# Fitting a helical minibinder to a DUF6908 protein

How do you cover a surface where oily and polar groups sit side by side? This site, on a DUF6908 domain-containing protein from Chloroflexota, mixes aromatic rings and methionines with acids, amides and exposed backbone. Burying the oily parts is favorable, but polar groups that lose their water need new partners.

The target sequence: MDNVWKIIQFCGGLDALKVCYIRLENPGYMPLVIEHIGSGPRDLPMISVAHYYKQNGDPMRDPEMTFEVNDQSGARVPYFLPVMYQQDGVSLYQEAVYRDGDKIMVRPRLVKDLGSFARMWDRNIGEQGFVEIARTRFSEIHAASQAQNALPLP

The starting minibinder, 63 residues long: MSAAEELRNFYRNEAFREEVERLRRRFRSRGARSRRDGGAESSALPRAIRRLWLRFYSRRYPR

This is the structural model for those sequences.
């Protein structure tokens, strides 16, 4: 998920996502939403990546995936470990990693399948211009922050 | 989002759901024939749906 990771970094990294969320719009494509949703089954930061549409006023996931991200591994680009896939419009829900009592259960073939989809989805996110939209927004935030940093910081 | 974009989204989503239902019918027929073979068929339908979704939503909405 290199393009999703770039988007997260432009917006301030995983710590920034603890207090806000990312919503990117590009007319002609569904909005992209990225959220920090707490800790996953393996006690790693968990990130939701989703496209949404509305049906009768209800937000519908089309799709949503969740990932555990180990940013503390020392790697330049962390691995996004697939956890869940949900697609409300076609009633599809899959858990690749979940708790069953005290045990953490993993479905290795589902993890592989979701990882393959996630790589193709990430490529599409880049080709659809979402990385550039995020970069532009970060540049605006950075410019505003530089103007504010001309004043003494607390 | 404009009203026109919302309407285009609705129709694309309906076309996608129709194609998914066609996939489900094909896999139900295959699943009935190969029910005793186990779970390999159970993972193929979600994978096919994800591939179809990539085709439908990789491009900008049609006019």
């Amino acid at each position: 998920m290199d393009n999703v990771w770039k988007i997260i970094q432009f917006c301030g990294g995983l710590d920034a996502l603890k207090v806000c969320y990312i919503r990117l719009e590009n007319p002609g494509y569904m909005p992209l939403v990225i959220e920090h949703i707490g800790s996953g089954p393996r006690d790693l930061p968990m990130i939701s990546v989703a496209h949404y549409y509305k049906q009768n006023g209800d937000p519908m996931r089309d799709p949503e995936m969740t990932f555990e991200v180990n940013d503390q591994s020392g790697a330049r680009v962390p691995y996004f470990l697939p956890v869940m896939y949900q697609q409300d419009g076609v009633s599809l829900y899959q858990e690749a990693v979940y708790r069953d009592g005290d045990k953490i259960m993993v479905r290795p073939r589902l993890v592989k399948d979701l990882g393959s989809f996630a790589r193709m989805w990430d490529r599409n996110i880049g080709e659809q211009g979402f990385v550039e939209i995020a970069r532009t927004r970060f540049s605006e935030i950075h410019a505003a922050s530089q103007a504010q940093n001309a004043l003494p910081l607390p | 989002m404009s009203a026109a974009e919302e309407l285009r989204n609705f129709y694309r989503n309906e076309a996608f759901r129709e194609e998914v239902e066609r996939l489900r019918r094909r896999f139900r027929s295959r699943g009935a024939r190969s029910r005793r073979d186990g779970g390999a068929e159970s993972s193929a339908l979600p994978r096919a749906i994800r591939r179809l979704w990539l085709r439908f939503y990789s491009r900008r909405y049609p006019r």

Every structure and binding outcome here comes from computational prediction, with nothing measured in a laboratory. Each variant makes one change to the binder and is compared with the running best, initially the starting design.

## 1. Arg50Asn

How is binding affected by Arg50Asn?

Prediction: Negatively. Arg50, in the binder's second helix, lies against the target's Tyr85, Leu114 and Phe117 and hydrogen-bonds to its Gln94. With asparagine, the binder cannot be placed reliably. The short amide probably lacks the reach to serve both the oily patch and the polar partner.

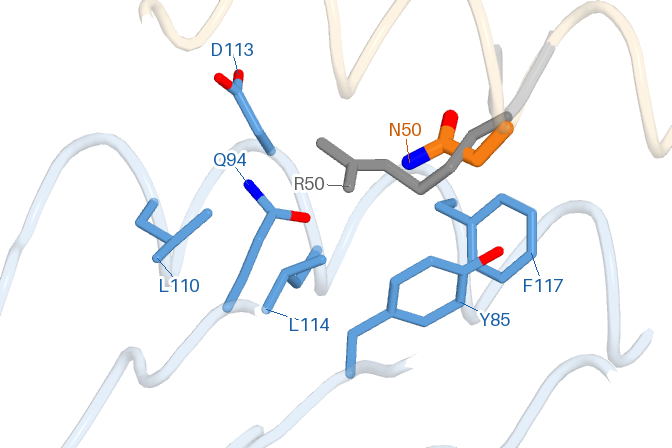
Arg50Asn, with the old side chain in gray, the new one in orange, and target residues including Tyr85, Gln94 and Phe117 in blue. Only one of the repeated predictions is pictured each time, with dashes for its possible hydrogen bonds; the description keeps to bonds found in a majority of the models.

## 2. Glu5Asp

Does Glu5Asp make the binder stick better to the target?

Prediction: No, binding stays roughly where it was. Glu5, in the binder's first helix, rests on the target's Pro27, which the shorter aspartate only grazes. That contact seems to matter little, and Glu5 stays.

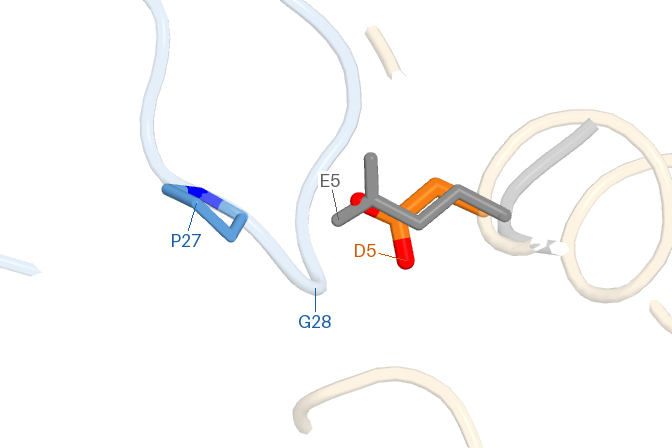
Glu5Asp beside the target's Pro27 and Gly28.

## 3. Phe16Ile

If Phe16Ile were made, would the binder be stronger or weaker?

Prediction: Weaker. Phe16, in the binder's first helix, covers Val90 in a target loop, and isoleucine leaves the binding arrangement uncertain. Both side chains are hydrophobic, so the ring's size or flat shape may be what counts.

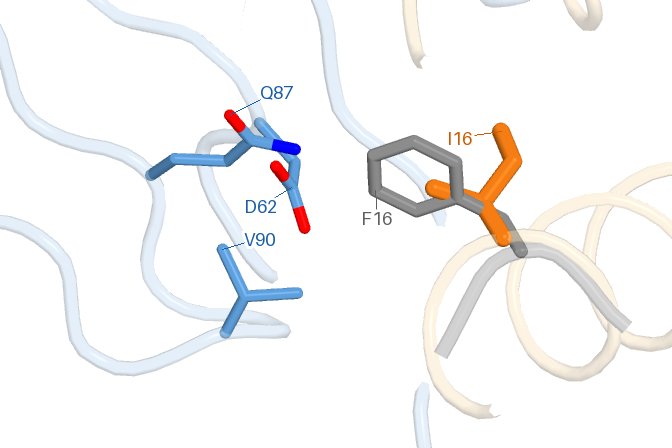
Phe16Ile near the target's Asp62, Gln87 and Val90.

## 4. Arg50Met

How does Arg50Met affect binding?

Prediction: Negatively. No dependable complex emerges. Methionine could in principle mimic arginine's long stalk against the target's Tyr85, Leu114 and Phe117, but it cannot donate a hydrogen bond to Gln94 there. A flexible, oily chain is apparently not enough.

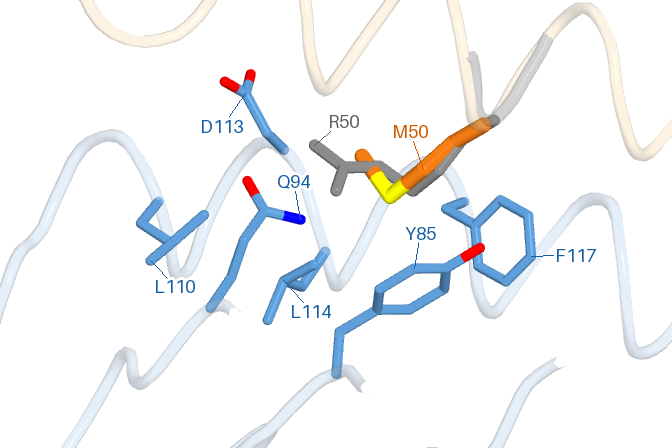
Arg50Met among the target's Tyr85, Gln94, Leu114 and Phe117.

## 5. Asn13Ala

Does Asn13Ala help the binder hold the target?

Prediction: Yes, it improves binding. At this first-helix position, both residues touch the target's Tyr53. With alanine, the binder's Asn9 also meets target Met30, and its Phe10 meets target Gln55. Alanine is small and favors helices, which may let this stretch settle closer. The change joins the running best.

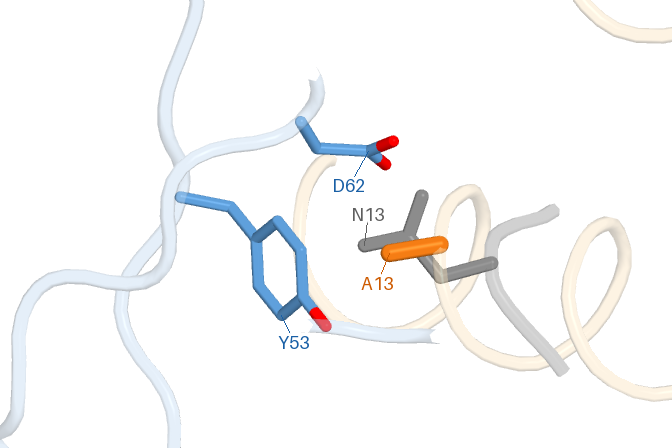
Asn13Ala with the target's Tyr53 and Asp62.

## 6. Arg60Pro

Would Arg60Pro give a stronger or weaker binder?

Prediction: Stronger. In the binder's closing loop, Arg60 hydrogen-bonds to the backbone of target Pro27 and lies along the adjoining Gly28 and Tyr29. Proline gives up the bond but keeps the packing. Its ring restricts the backbone, perhaps holding the loop in a shape that already fits. Pro60 is carried forward.

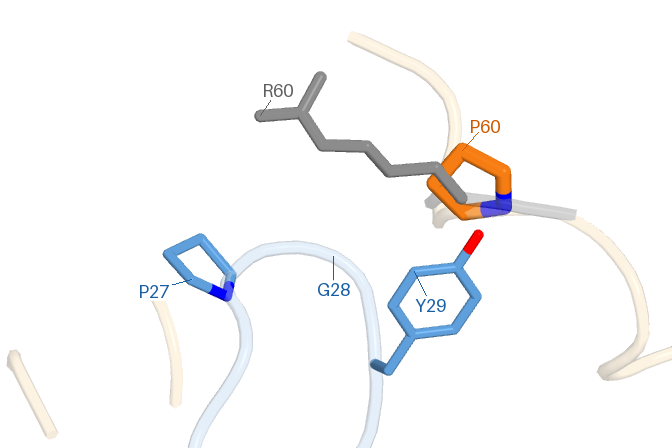
Arg60Pro alongside the target's Pro27, Gly28 and Tyr29.

## 7. Phe16Leu

What does Phe16Leu do to binding?

Prediction: It weakens it greatly. Without the ring that covers the target's Val90, the model finds no convincing placement for the binder. Leucine suits helices better than isoleucine does, so the shared problem is more likely the loss of phenylalanine's broad face.

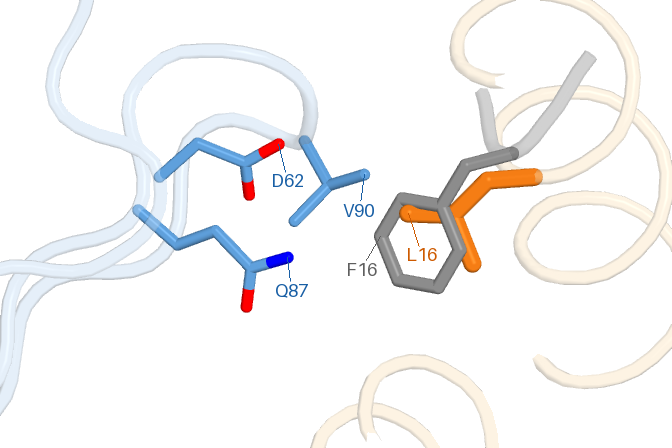
Phe16Leu near the target's Asp62, Gln87 and Val90.

## 8. Trp53Gly

Does Trp53Gly make the binder stick better?

Prediction: No, it makes binding far worse. Trp53, in the binder's second helix, nestles among the target's Met30, His51, Asp62, Pro63, Phe117 and Trp121, hydrogen-bonding to both the backbone and side chain of Asp62. With glycine, no trustworthy complex is found. The change presumably empties this pocket and may also loosen the helix.

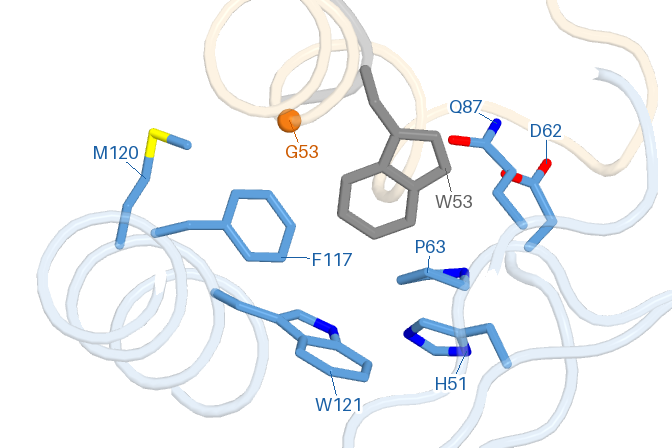
Trp53Gly amid the target's His51, Asp62, Pro63, Phe117 and Trp121.

## 9. Arg50Trp

If Arg50Trp were made, would you call the result stronger or weaker?

Prediction: Much weaker. Yet tryptophan keeps arginine's target partners, including the Gln94 hydrogen bond, and adds packing against Leu110 and Asp113. Elsewhere, the binder's Arg17 trades packing on target Gly89 for a hydrogen bond to its backbone. These contacts do not explain the drop, a reminder that touching more of the target need not help.

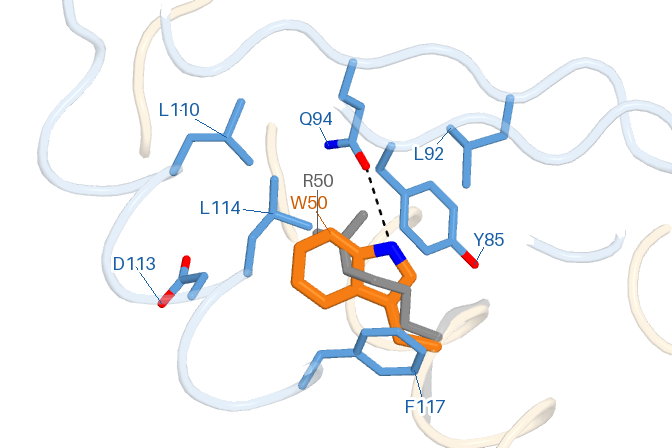
Arg50Trp among the target's Tyr85, Gln94, Leu110, Asp113 and Phe117.

## 10. Tyr61Leu

How is binding affected by Tyr61Leu?

Prediction: It isn't, really. This binder loop residue makes a backbone-to-backbone hydrogen bond with target Gly28, which leucine preserves, probably explaining the tolerance. The binder's Arg17 loses touch with target Gly89 at no evident cost. The running best keeps Tyr61.

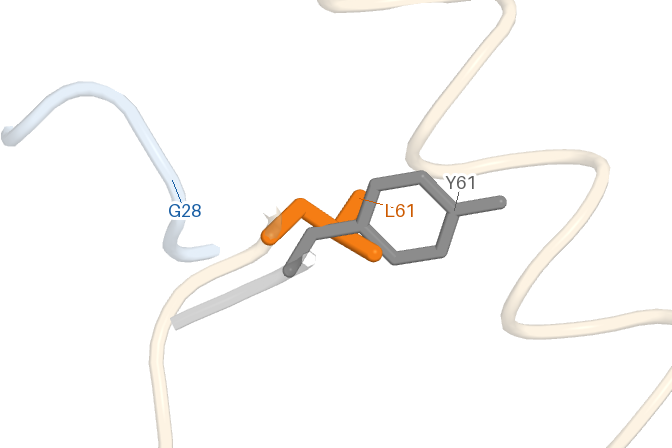
Tyr61Leu next to the target's Gly28.

## 11. Ser58Glu

Does Ser58Glu tighten the binder's grip?

Prediction: No, it makes binding worse. Ser58, just past the binder's second helix, only brushes the target's Tyr29, Asn124 and Gln128. Glutamate brings a negative charge close to target Glu127, and repulsion may shift the binder. Consistent with that, binder residues Glu6, Arg17 and Ile49 lose their links to target Lys54, Gln55 and Leu92, respectively, although binder Phe16 gains contact with target Gln87.

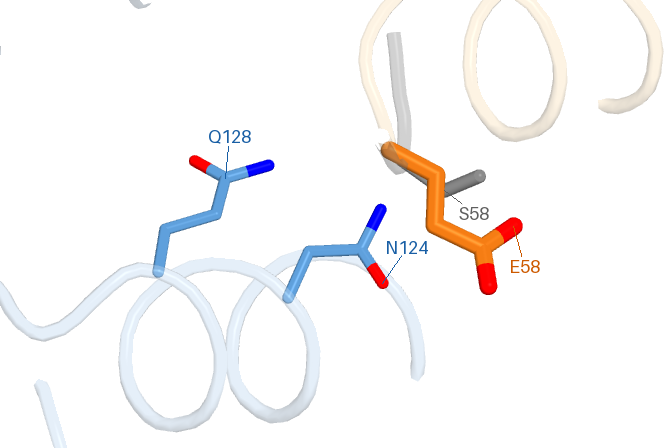
Ser58Glu near the target's Asn124 and Gln128.

## 12. Phe10Glu

Would Phe10Glu leave the binder stronger or weaker?

Prediction: Stronger. In the binder's first helix, Phe10 leans on target Gln55. Glutamate keeps that contact, adds packing against target Lys54 and hydrogen-bonds to the backbone of target Asn56. This polar stretch seems better matched by a hydrogen-bond acceptor than by an oily ring. Glu10 enters the running best.

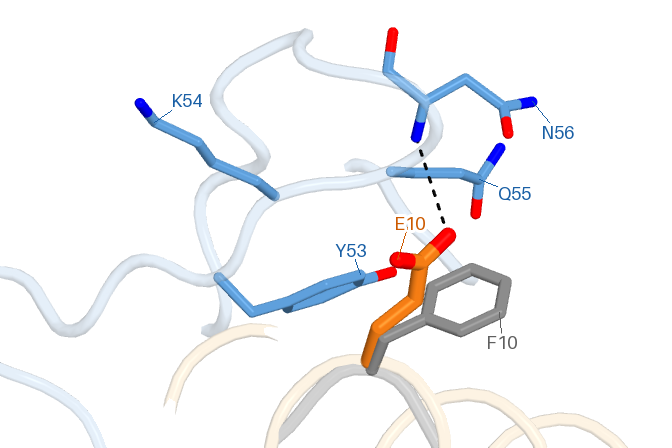
Phe10Glu facing the target's Tyr53, Lys54, Gln55 and Asn56.

## 13. Tyr57Gln

How does Tyr57Gln affect binding?

Prediction: Negatively. Tyr57, ending the binder's second helix, sits against target Met30 and hydrogen-bonds to target Asp62. Glutamine keeps the bond from its backbone to target Gln128, but its side chain bonds instead to the target's His51, Asn124 and Gln128. The binder's Trp53 also loses contact with Met30. The new bonds apparently cannot replace what tyrosine supplies.

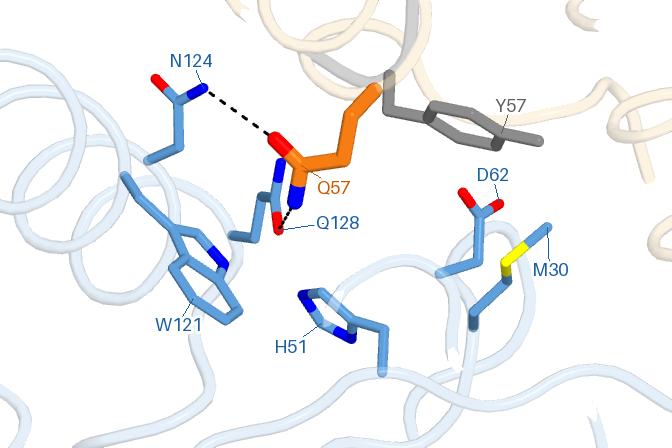
Tyr57Gln among the target's Met30, His51, Asp62, Asn124 and Gln128.

## 14. Arg12Phe

Does Arg12Phe improve the binder's hold on the target?

Prediction: No, it makes binding far worse. From the binder's first helix, Arg12 hydrogen-bonds to the backbone of target Gly28. Phenylalanine cannot make that bond and finds no lasting contact. Binder Trp53 and Pro60 also slip off target Met30 and Gly28, respectively, while binder Tyr61 picks up target Tyr29. Arg12 may keep the binder aligned along this whole loop.

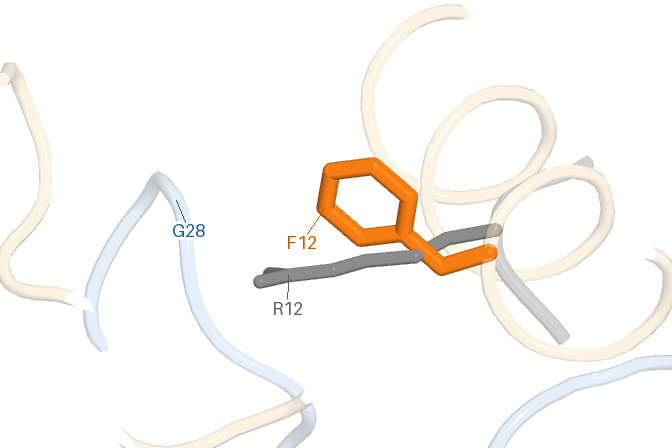
Arg12Phe with the target's Gly28.

## 15. Glu6Asp

If Glu6Asp were made, would the binder be stronger or weaker?

Prediction: Neither; it is comparable to before. Either acid at this first-helix position forms a salt bridge with target Lys54, suggesting that charge matters more than length. Binder Ile49 loses contact with target Leu92 without a clear penalty. Glu6 stays.

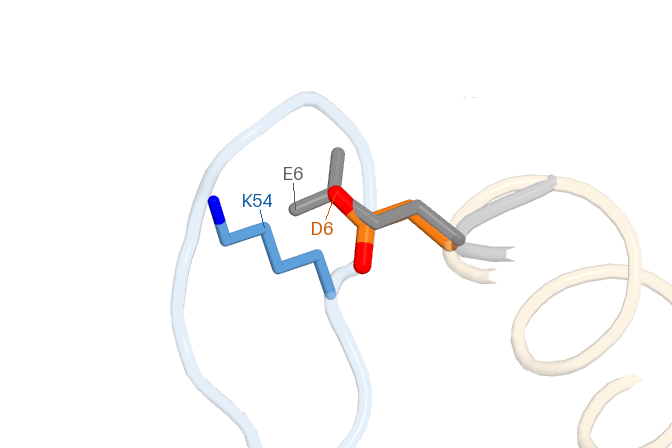
Glu6Asp beside the target's Lys54.

## 16. Tyr57Phe

How is binding affected by Tyr57Phe?

Prediction: Negatively. Phenylalanine retains the contact with target Met30 and the backbone bond to target Gln128, but has no hydroxyl to offer target Asp62. The binder's Trp53 also loses its Met30 contact and its bond to the Asp62 side chain. Since glutamine also forfeits tyrosine's bond to Asp62, the hydroxyl probably helps organize this pocket.

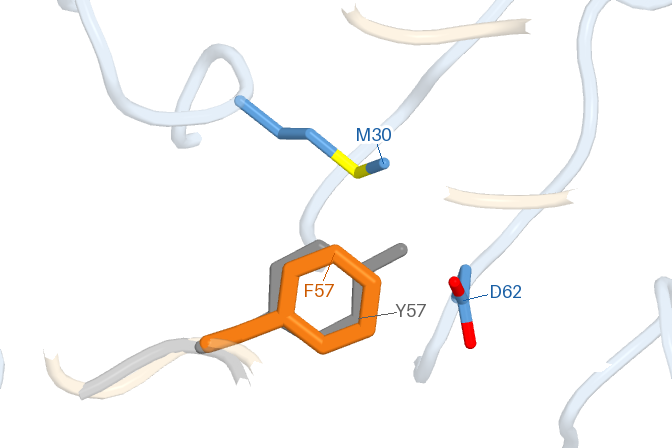
Tyr57Phe with the target's Met30 and Asp62.

## What this target wants

The best design combines Asn13Ala, Arg60Pro and Phe10Glu, and is predicted to bind far better than the start, with a confidently modelled interface.

Its sequence: MSAAEELRNEYRAEAFREEVERLRRRFRSRGARSRRDGGAESSALPRAIRRLWLRFYSRPYPR

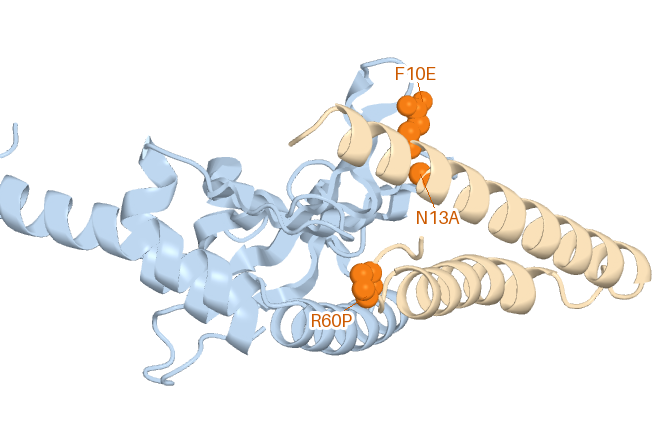
The final complex, with the target in pale blue, the binder in pale orange, and the changed side chains Glu10, Ala13 and Pro60 as orange spheres.

On the binder's second helix, the predictions favor side chains that combine packing with hydrogen bonding: Trp53 in the pocket around target Asp62, Tyr57 with its hydroxyl on that same acid, and Arg50 crossing an oily patch to target Gln94. On the first helix, they favor the Phe16 ring over target Val90 and Arg12 as a donor to the target's Gly28 backbone.

Around these anchors, the predicted gains come from a small residue at binder position 13, a hydrogen-bonding acid at 10 and proline at 60. Positions 5 and 6 tolerate a shorter acid, and 61 tolerates leucine.

The predictions argue against emptying the pocket at binder position 53, replacing the ring at 16 with a branched chain, removing the hydrogen-bond donor at 12, or putting a negative charge at 58, near target Glu127. They also discourage trading away Arg50 or Tyr57, even for a replacement that makes new contacts.